# Minibinder swaps against Clostridium 5-formyltetrahydrofolate cyclo-ligase

The target was 5-formyltetrahydrofolate cyclo-ligase from Clostridium.

Target sequence: MTLSKSEIRKEILRVRGEVSPLALKEYNDTIFNKVISIDEYKESKLMFIYVSYKSEVDTYRIIRHALGKGKRVCVPKVISKAEGMVAVEIKSIDDLRKGFQGILEPEISEKNIVINENDIDLAVIPGVAFDLNGGRIGYGGGFYDRFLPLLNEKCGKVAIAYNFQIVPEINVEKNDFAINCIIFN

Starting binder: DEEDEALDELVRAAWRLFLKNRDKLSAETRRAFFDAFYAWLERRFRMNGKAVVVRFEGGKAVLDDDDDDDQ

Nothing was tested at the bench, so every structure and binding effect here is a prediction.

## Candidate 1: R12E, V53E, F56Q

R12E, V53E and F56Q left the binder's predicted hold far looser than the starting design's, and were dropped. No reliable pose emerged, so only the old contacts offered clues. Binder R12 had rested on target P168 and E169, where glutamate might be repelled. Strand residues V53 and F56 had covered target I183 and the L132/I182 patch, respectively, which probably favored nonpolar partners.

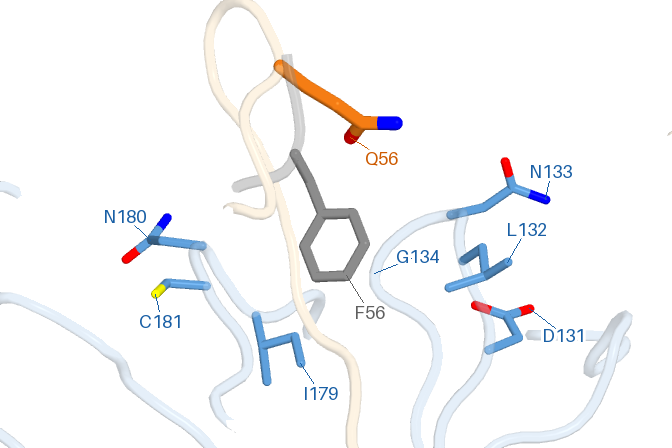
F56Q laid onto the earlier pose, with the old side chain gray, the new one orange, and target residues including L132 and I179 blue. Here and below, any dashes link polar atoms that lie close in one sampled model; the text goes by what most predictions agree on, which may be fewer bonds.

## Candidate 2: R16K, M47A, L63F

Set against the starting design, the R16K, M47A, L63F variant showed inferior computed binding and was discarded. Binder K16 preserved the salt bridge to target E169. In the binder's loop, A47 gave up methionine's packing on target F184 and only grazed N185. Binder F63 reached target L132, but W40 and A61 lost it, so the added ring may merely have displaced existing contacts.

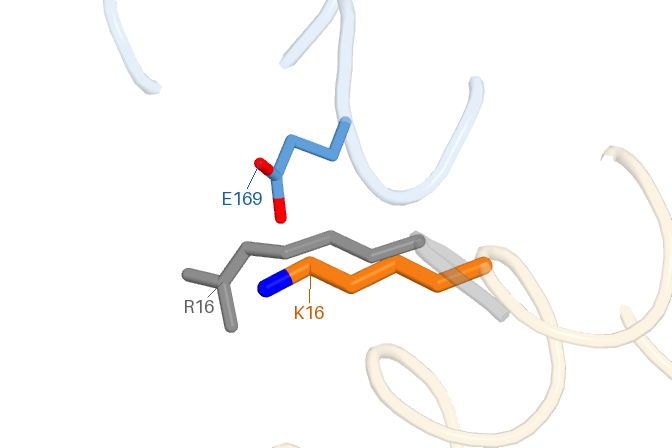
R16K beside target E169.

## Candidate 3: R31I, F34M, V52S

The R31I, F34M, V52S variant seemed, in the model, to bind less strongly than the starting design, which stayed. On the binder's second helix, I31 lost arginine's salt bridge to target E18, while M34 still met target E11. Binder S52 kept its backbone hydrogen bond to target F184 but offered that ring less nonpolar surface. Either loss could have contributed.

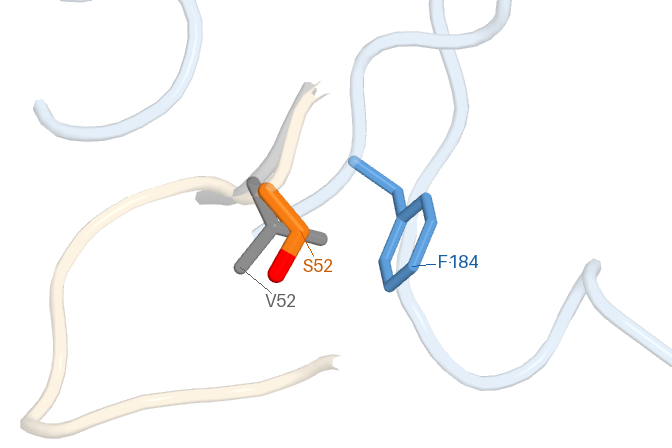
V52S beside target F184.

## Candidate 4: R22P

R22P was predicted to enhance affinity and became the best design so far. This binder loop position moved from touching target E7 to touching E11. Neighboring D23 gained salt bridges to target K10 and R14, though it also approached the like-charged E11. Proline restricts the backbone and may have steadied the loop between the helices.

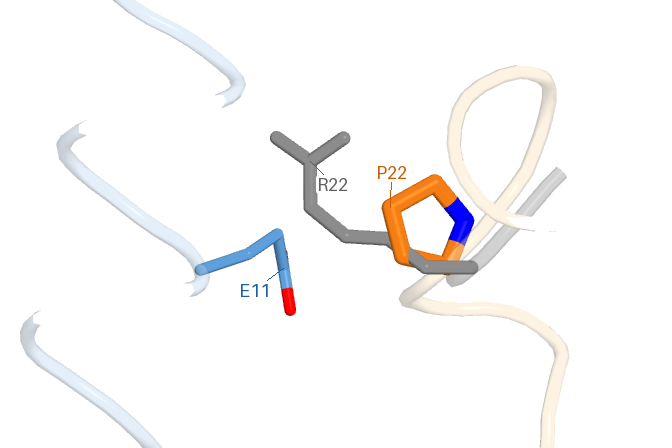
R22P near target E11, with the old binder laid onto the new pose.

## Candidate 5: V11S, F56Y, D66S

V11S, F56Y and D66S greatly loosened the modelled hold relative to the best design so far, and were rejected. On the binder's first helix, S11 barely reached target P168, which valine had packed against. Binder S66 lost its salt bridge to target K34, although D68 took it over. Y56 kept the ring's contacts and added a hydrogen bond to the target D131 backbone, evidently too little to rescue the combination.

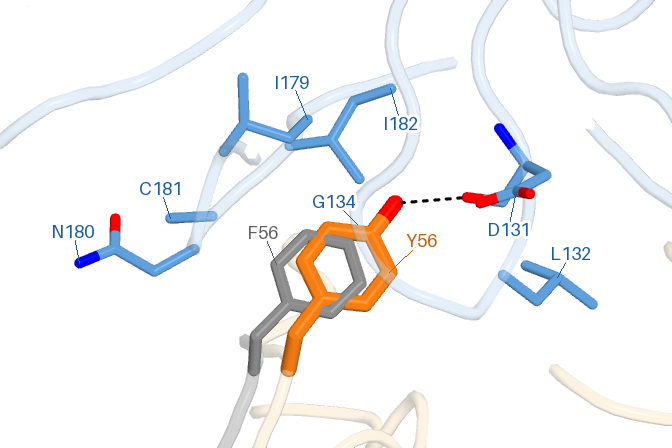
F56Y among target D131, L132, I179 and I182.

## Candidate 6: V11F, F34H, E42Y

The V11F, F34H, E42Y variant was indistinguishable in predicted binding from the best design so far, and was not kept. Binder F11 still covered target P168, and position 42 made no lasting contact with either side chain. Binder H34 gave up packing on target I12 and F164, kept V15 and hydrogen-bonded to E11, possibly an even trade.

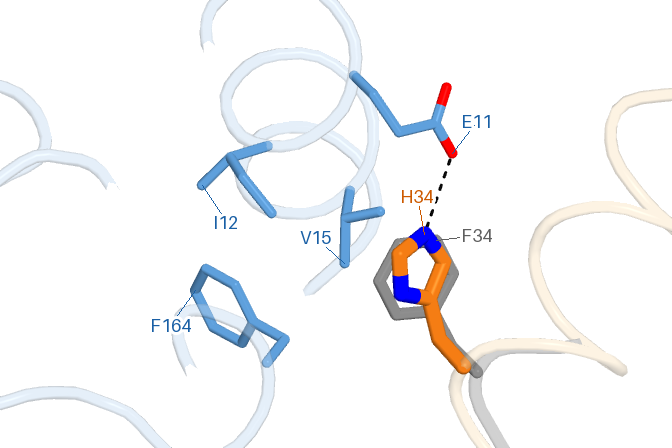
F34H near target E11, I12, V15 and F164.

## Candidate 7: F18V

The F18V variant appeared to bind far less strongly in the model, so the best design so far stood. Phenylalanine on the binder's first helix had lain against target E11, whereas valine made no stable contact. Binder D23 also lost its bridge to target K10. This position probably needed more reach than valine provides.

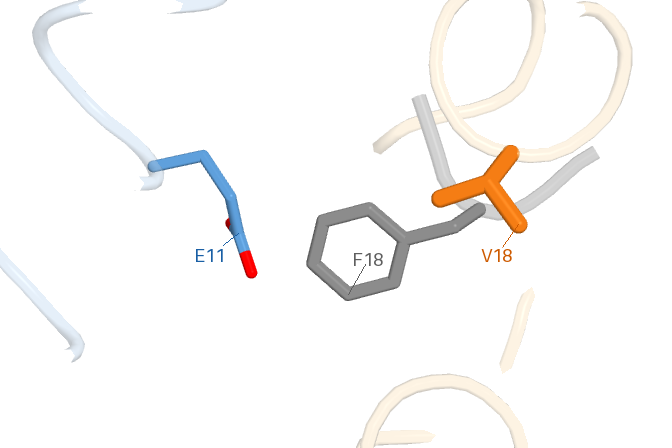
F18V near target E11.

## Candidate 8: M47P, V52Q, V54T

M47P, V52Q and V54T sharply reduced computed affinity and were set aside. Binder Q52 and T54 kept their backbone hydrogen bonds to target F184 and I182, and Q52 also reached K34. However, binder P47, T54 and the unchanged F45 all lost contact with the F184 ring. Strand pairing apparently could not compensate for thinner hydrophobic cover.

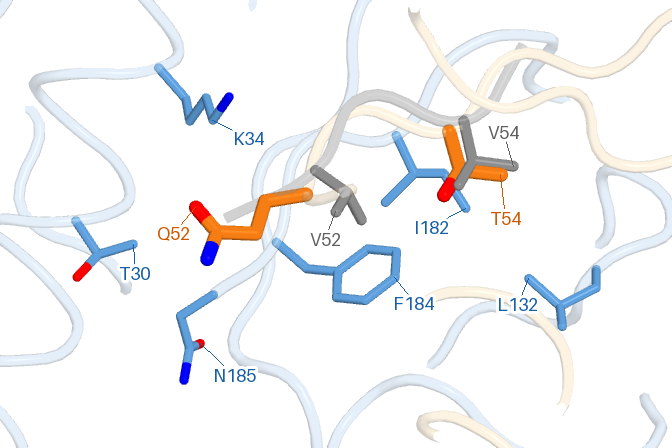
V52Q and V54T near target K34, I182 and F184.

## Candidate 9: F34W, K50S, R55T

F34W, K50S and R55T left the predicted grip much looser than that of the best design so far, and went no further. Binder W34 hydrogen-bonded to target E11 and kept I12 and V15, but lost F164. Loop position 50 remained marginal. On the binder's strand, T55 still touched target C181 but lacked arginine's salt bridge to E40, a plausible though unisolated cost.

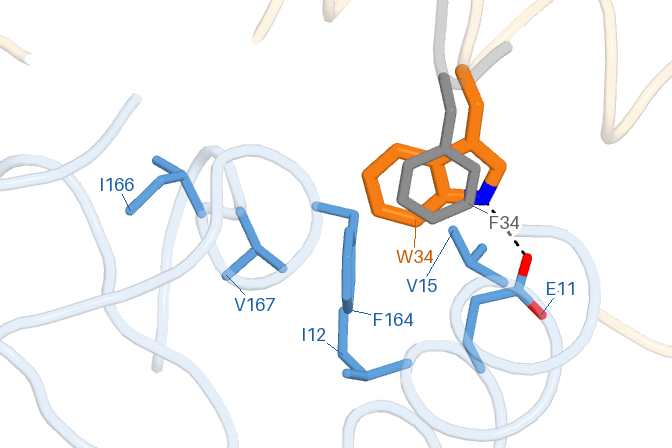
F34W near target E11, I12, V15 and F164.

## Candidate 10: P22H, G49L, F56W

Compared with the best design so far, the P22H, G49L, F56W variant had far inferior modelled binding and was dropped. Binder H22 returned to target E7, and D23 lost its bridges to target K10 and R14. L49 only brushed target T30, and may have strained a loop suited to glycine. W56 added a hydrogen bond to the target L132 backbone, but as with tyrosine, extra contacts here did not save the candidate.

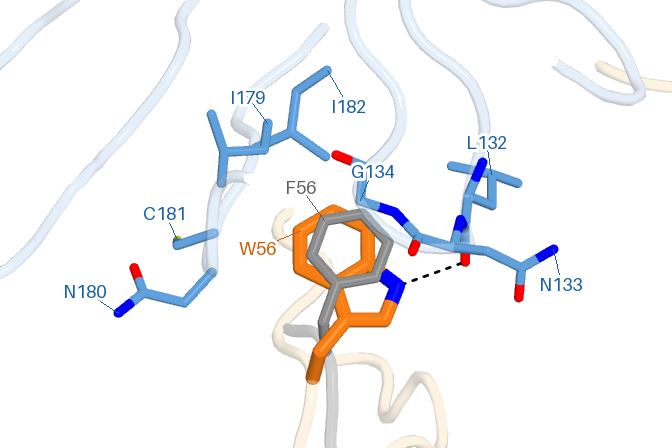
F56W among target L132, N133, I179 and I182.

## Candidate 11: L19V

The L19V variant seemed by prediction to bind less strongly than the best design so far, and was discarded. Leucine on the binder's first helix had spanned target L3 and I8, while valine reached only I8. Binder R16 picked up L3, but the shorter side chain probably left this hydrophobic patch underfilled.

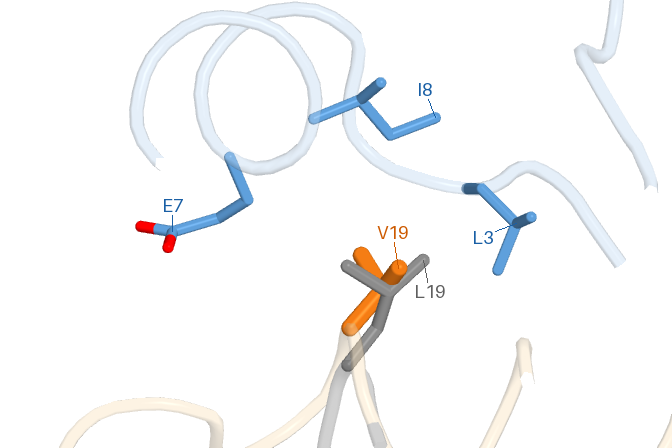
L19V near target L3, E7 and I8.

## Candidate 12: D67A

D67A was affinity-neutral in the model and was not carried forward. Aspartate in the binder's acidic tail had made no persistent contact. With alanine, the backbone hydrogen-bonded to target K34, but a bond at this exposed edge probably added little.

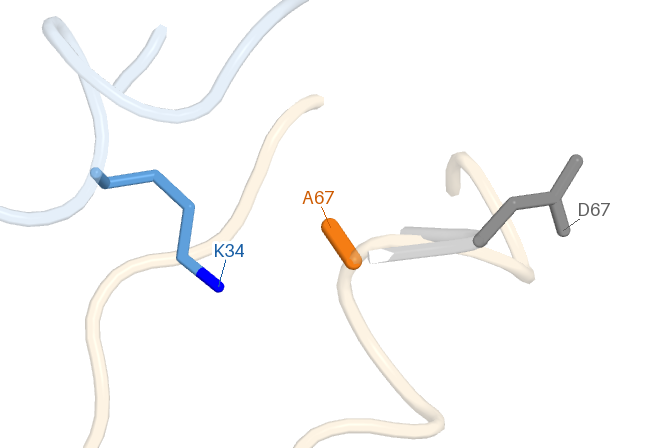
D67A near target K34, with the old binder laid onto the new pose.

## Candidate 13: R12Y, K50I, D68L

R12Y, K50I and D68L left the computed hold far looser, and the best design so far remained. Binder Y12 still lay on target P168 and E169, I50 stayed peripheral, and L68 lost a faint touch on target S37. These small shifts did not explain the drop. Removing positive charge beside target E169 may have mattered.

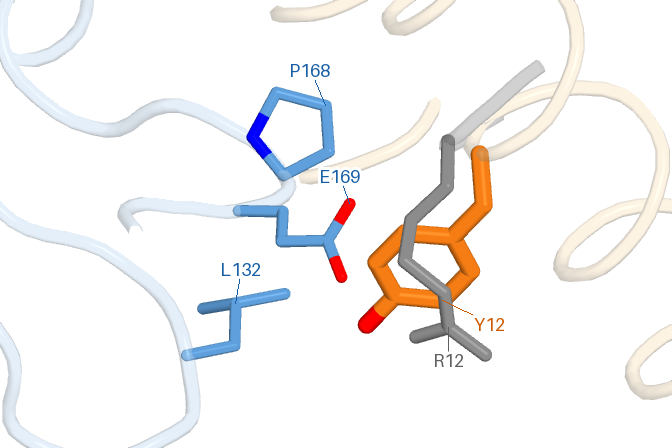
R12Y near target L132, P168 and E169.

## Candidate 14: W15V, D23R, Y38T

Against the best design so far, the W15V, D23R, Y38T variant was far inferior in predicted binding and was rejected. Binder W15 had bridged target I8 and V167 through E169, hydrogen-bonding to the E169 backbone; valine retained only P168. Binder R23 forfeited the salt bridges to target K10 and R14, while T38 still touched N163. Losing the large indole was a likely cause, though the charge reversal could have shared the blame.

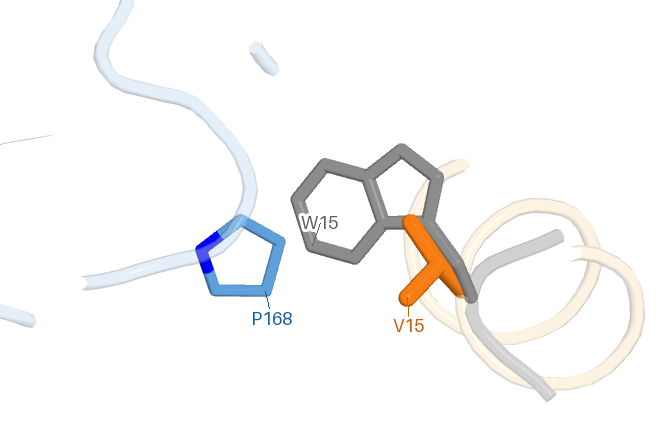
W15V near target P168, with the old binder laid onto the new pose.

## Candidate 15: R30E

The R30E variant appeared to bind much less strongly in the model and was dropped. Arginine on the binder's second helix had lain against target R14, despite their like charges, and formed a salt bridge with E18. Glutamate engaged neither, and binder F18 and L19 lost their contacts with target E11 and I8. The target's acidic residues, rather than R14, apparently set the charge preference here.

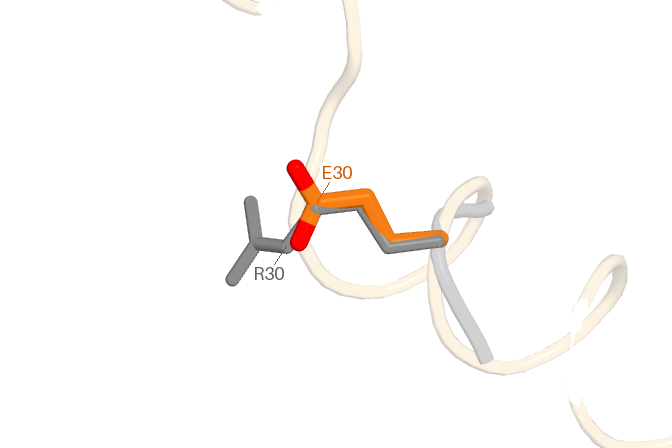
R30E, with the old binder laid onto the new pose and no target residue close enough to draw.

## Candidate 16: L19K, L41K, V52I

L19K, L41K and V52I greatly reduced predicted affinity and were not retained. Binder K19 abandoned target L3 and I8, while I52 behaved like valine. On the binder's second helix, K41 gained hydrogen bonds to target N163 and the I166 backbone, but placed a charge against I166 and F184. Those bonds may not have repaid the cost of stripping water from lysine.

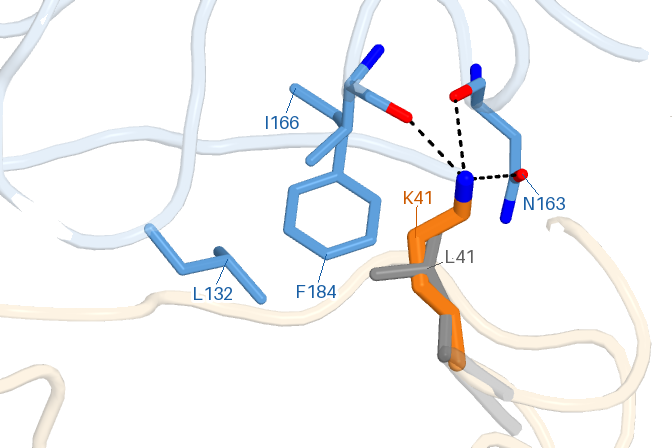
L41K among target L132, N163, I166 and F184.

## Candidate 17: L41W, V53Y, A61W

L41W, V53Y and A61W left the modelled hold far looser than that of the best design so far, and were discarded. Binder W41 and W61 gained hydrogen bonds to the target backbone at I166 and L132, respectively, and Y53 gained one to target E40. Yet binder W40 and F56 lost target L132. The bulky rings may have crowded an already filled interface.

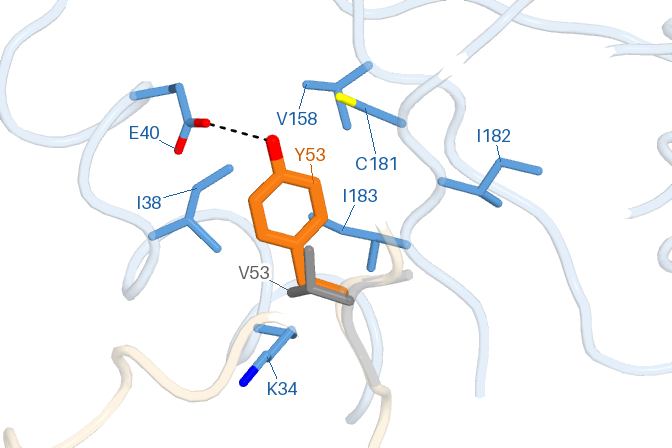
V53Y near target K34, I38, E40 and I183.

## Candidate 18: F18L, L19I, F34H

The F18L, L19I, F34H variant showed superior predicted binding to the best design so far, and replaced it. Binder L18 kept the target E11 contact that valine had missed. I19 held target L3 and I8 and added E7 and E11, while W15 and R16 also reached L3. Binder H34 again hydrogen-bonded to target E11, although D23 lost its bridge to K10. Closer packing along the binder's first helix was a plausible explanation, but no swap was isolated.

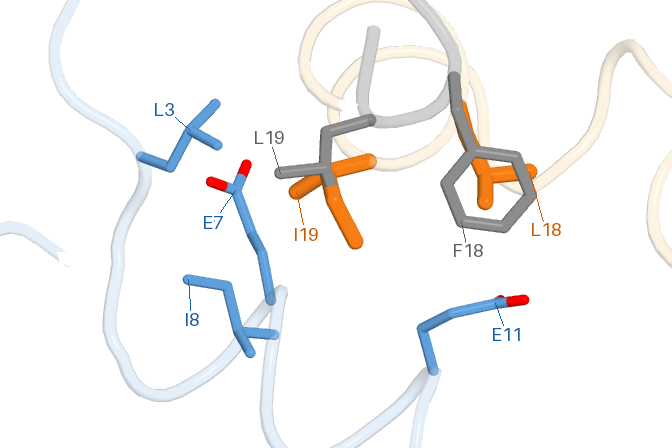
L19I and F18L near target L3, E7, I8 and E11.

## What the predictions favored

The best design overall carried F18L, L19I, R22P and F34H. It had a confidently modelled interface and stronger predicted binding than the start.

Final binder: DEEDEALDELVRAAWRLLIKNPDKLSAETRRAFHDAFYAWLERRFRMNGKAVVVRFEGGKAVLDDDDDDDQ

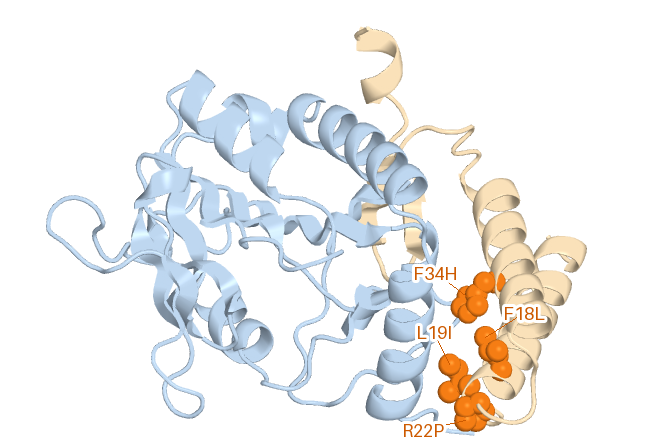
The whole final complex, with the target pale blue, the binder pale orange and side chains that differ from the start as orange spheres.

Along the binder's first helix, the predictions favored tryptophan at 15 over target I8 and P168, nonpolar cover at 11, and positive residues at 12 and 16 near target E169. Positions 18 and 19 needed hydrophobic side chains larger than valine. Proline suited loop position 22. On the second helix, arginine suited 30, facing the target's glutamates, and phenylalanine or histidine served at 34.

The binder's strand paired with target N180, I182 and F184 through the backbones of F56, V54 and V52. The favored designs surrounded that pairing with nonpolar L41, F45, M47 and V53, kept W40 and F56 on target L132, and bridged R55 to target E40. Evidence for these positions came only from combined swaps or unchanged contacts, so it was less certain.

The predictions argued against shortening the first helix's hydrophobic anchors or reversing the charge at 30 and, more tentatively, against putting polar groups or oversized rings into the packed interface. Extra hydrogen bonds repeatedly accompanied weaker predicted binding when existing packing or salt bridges were lost.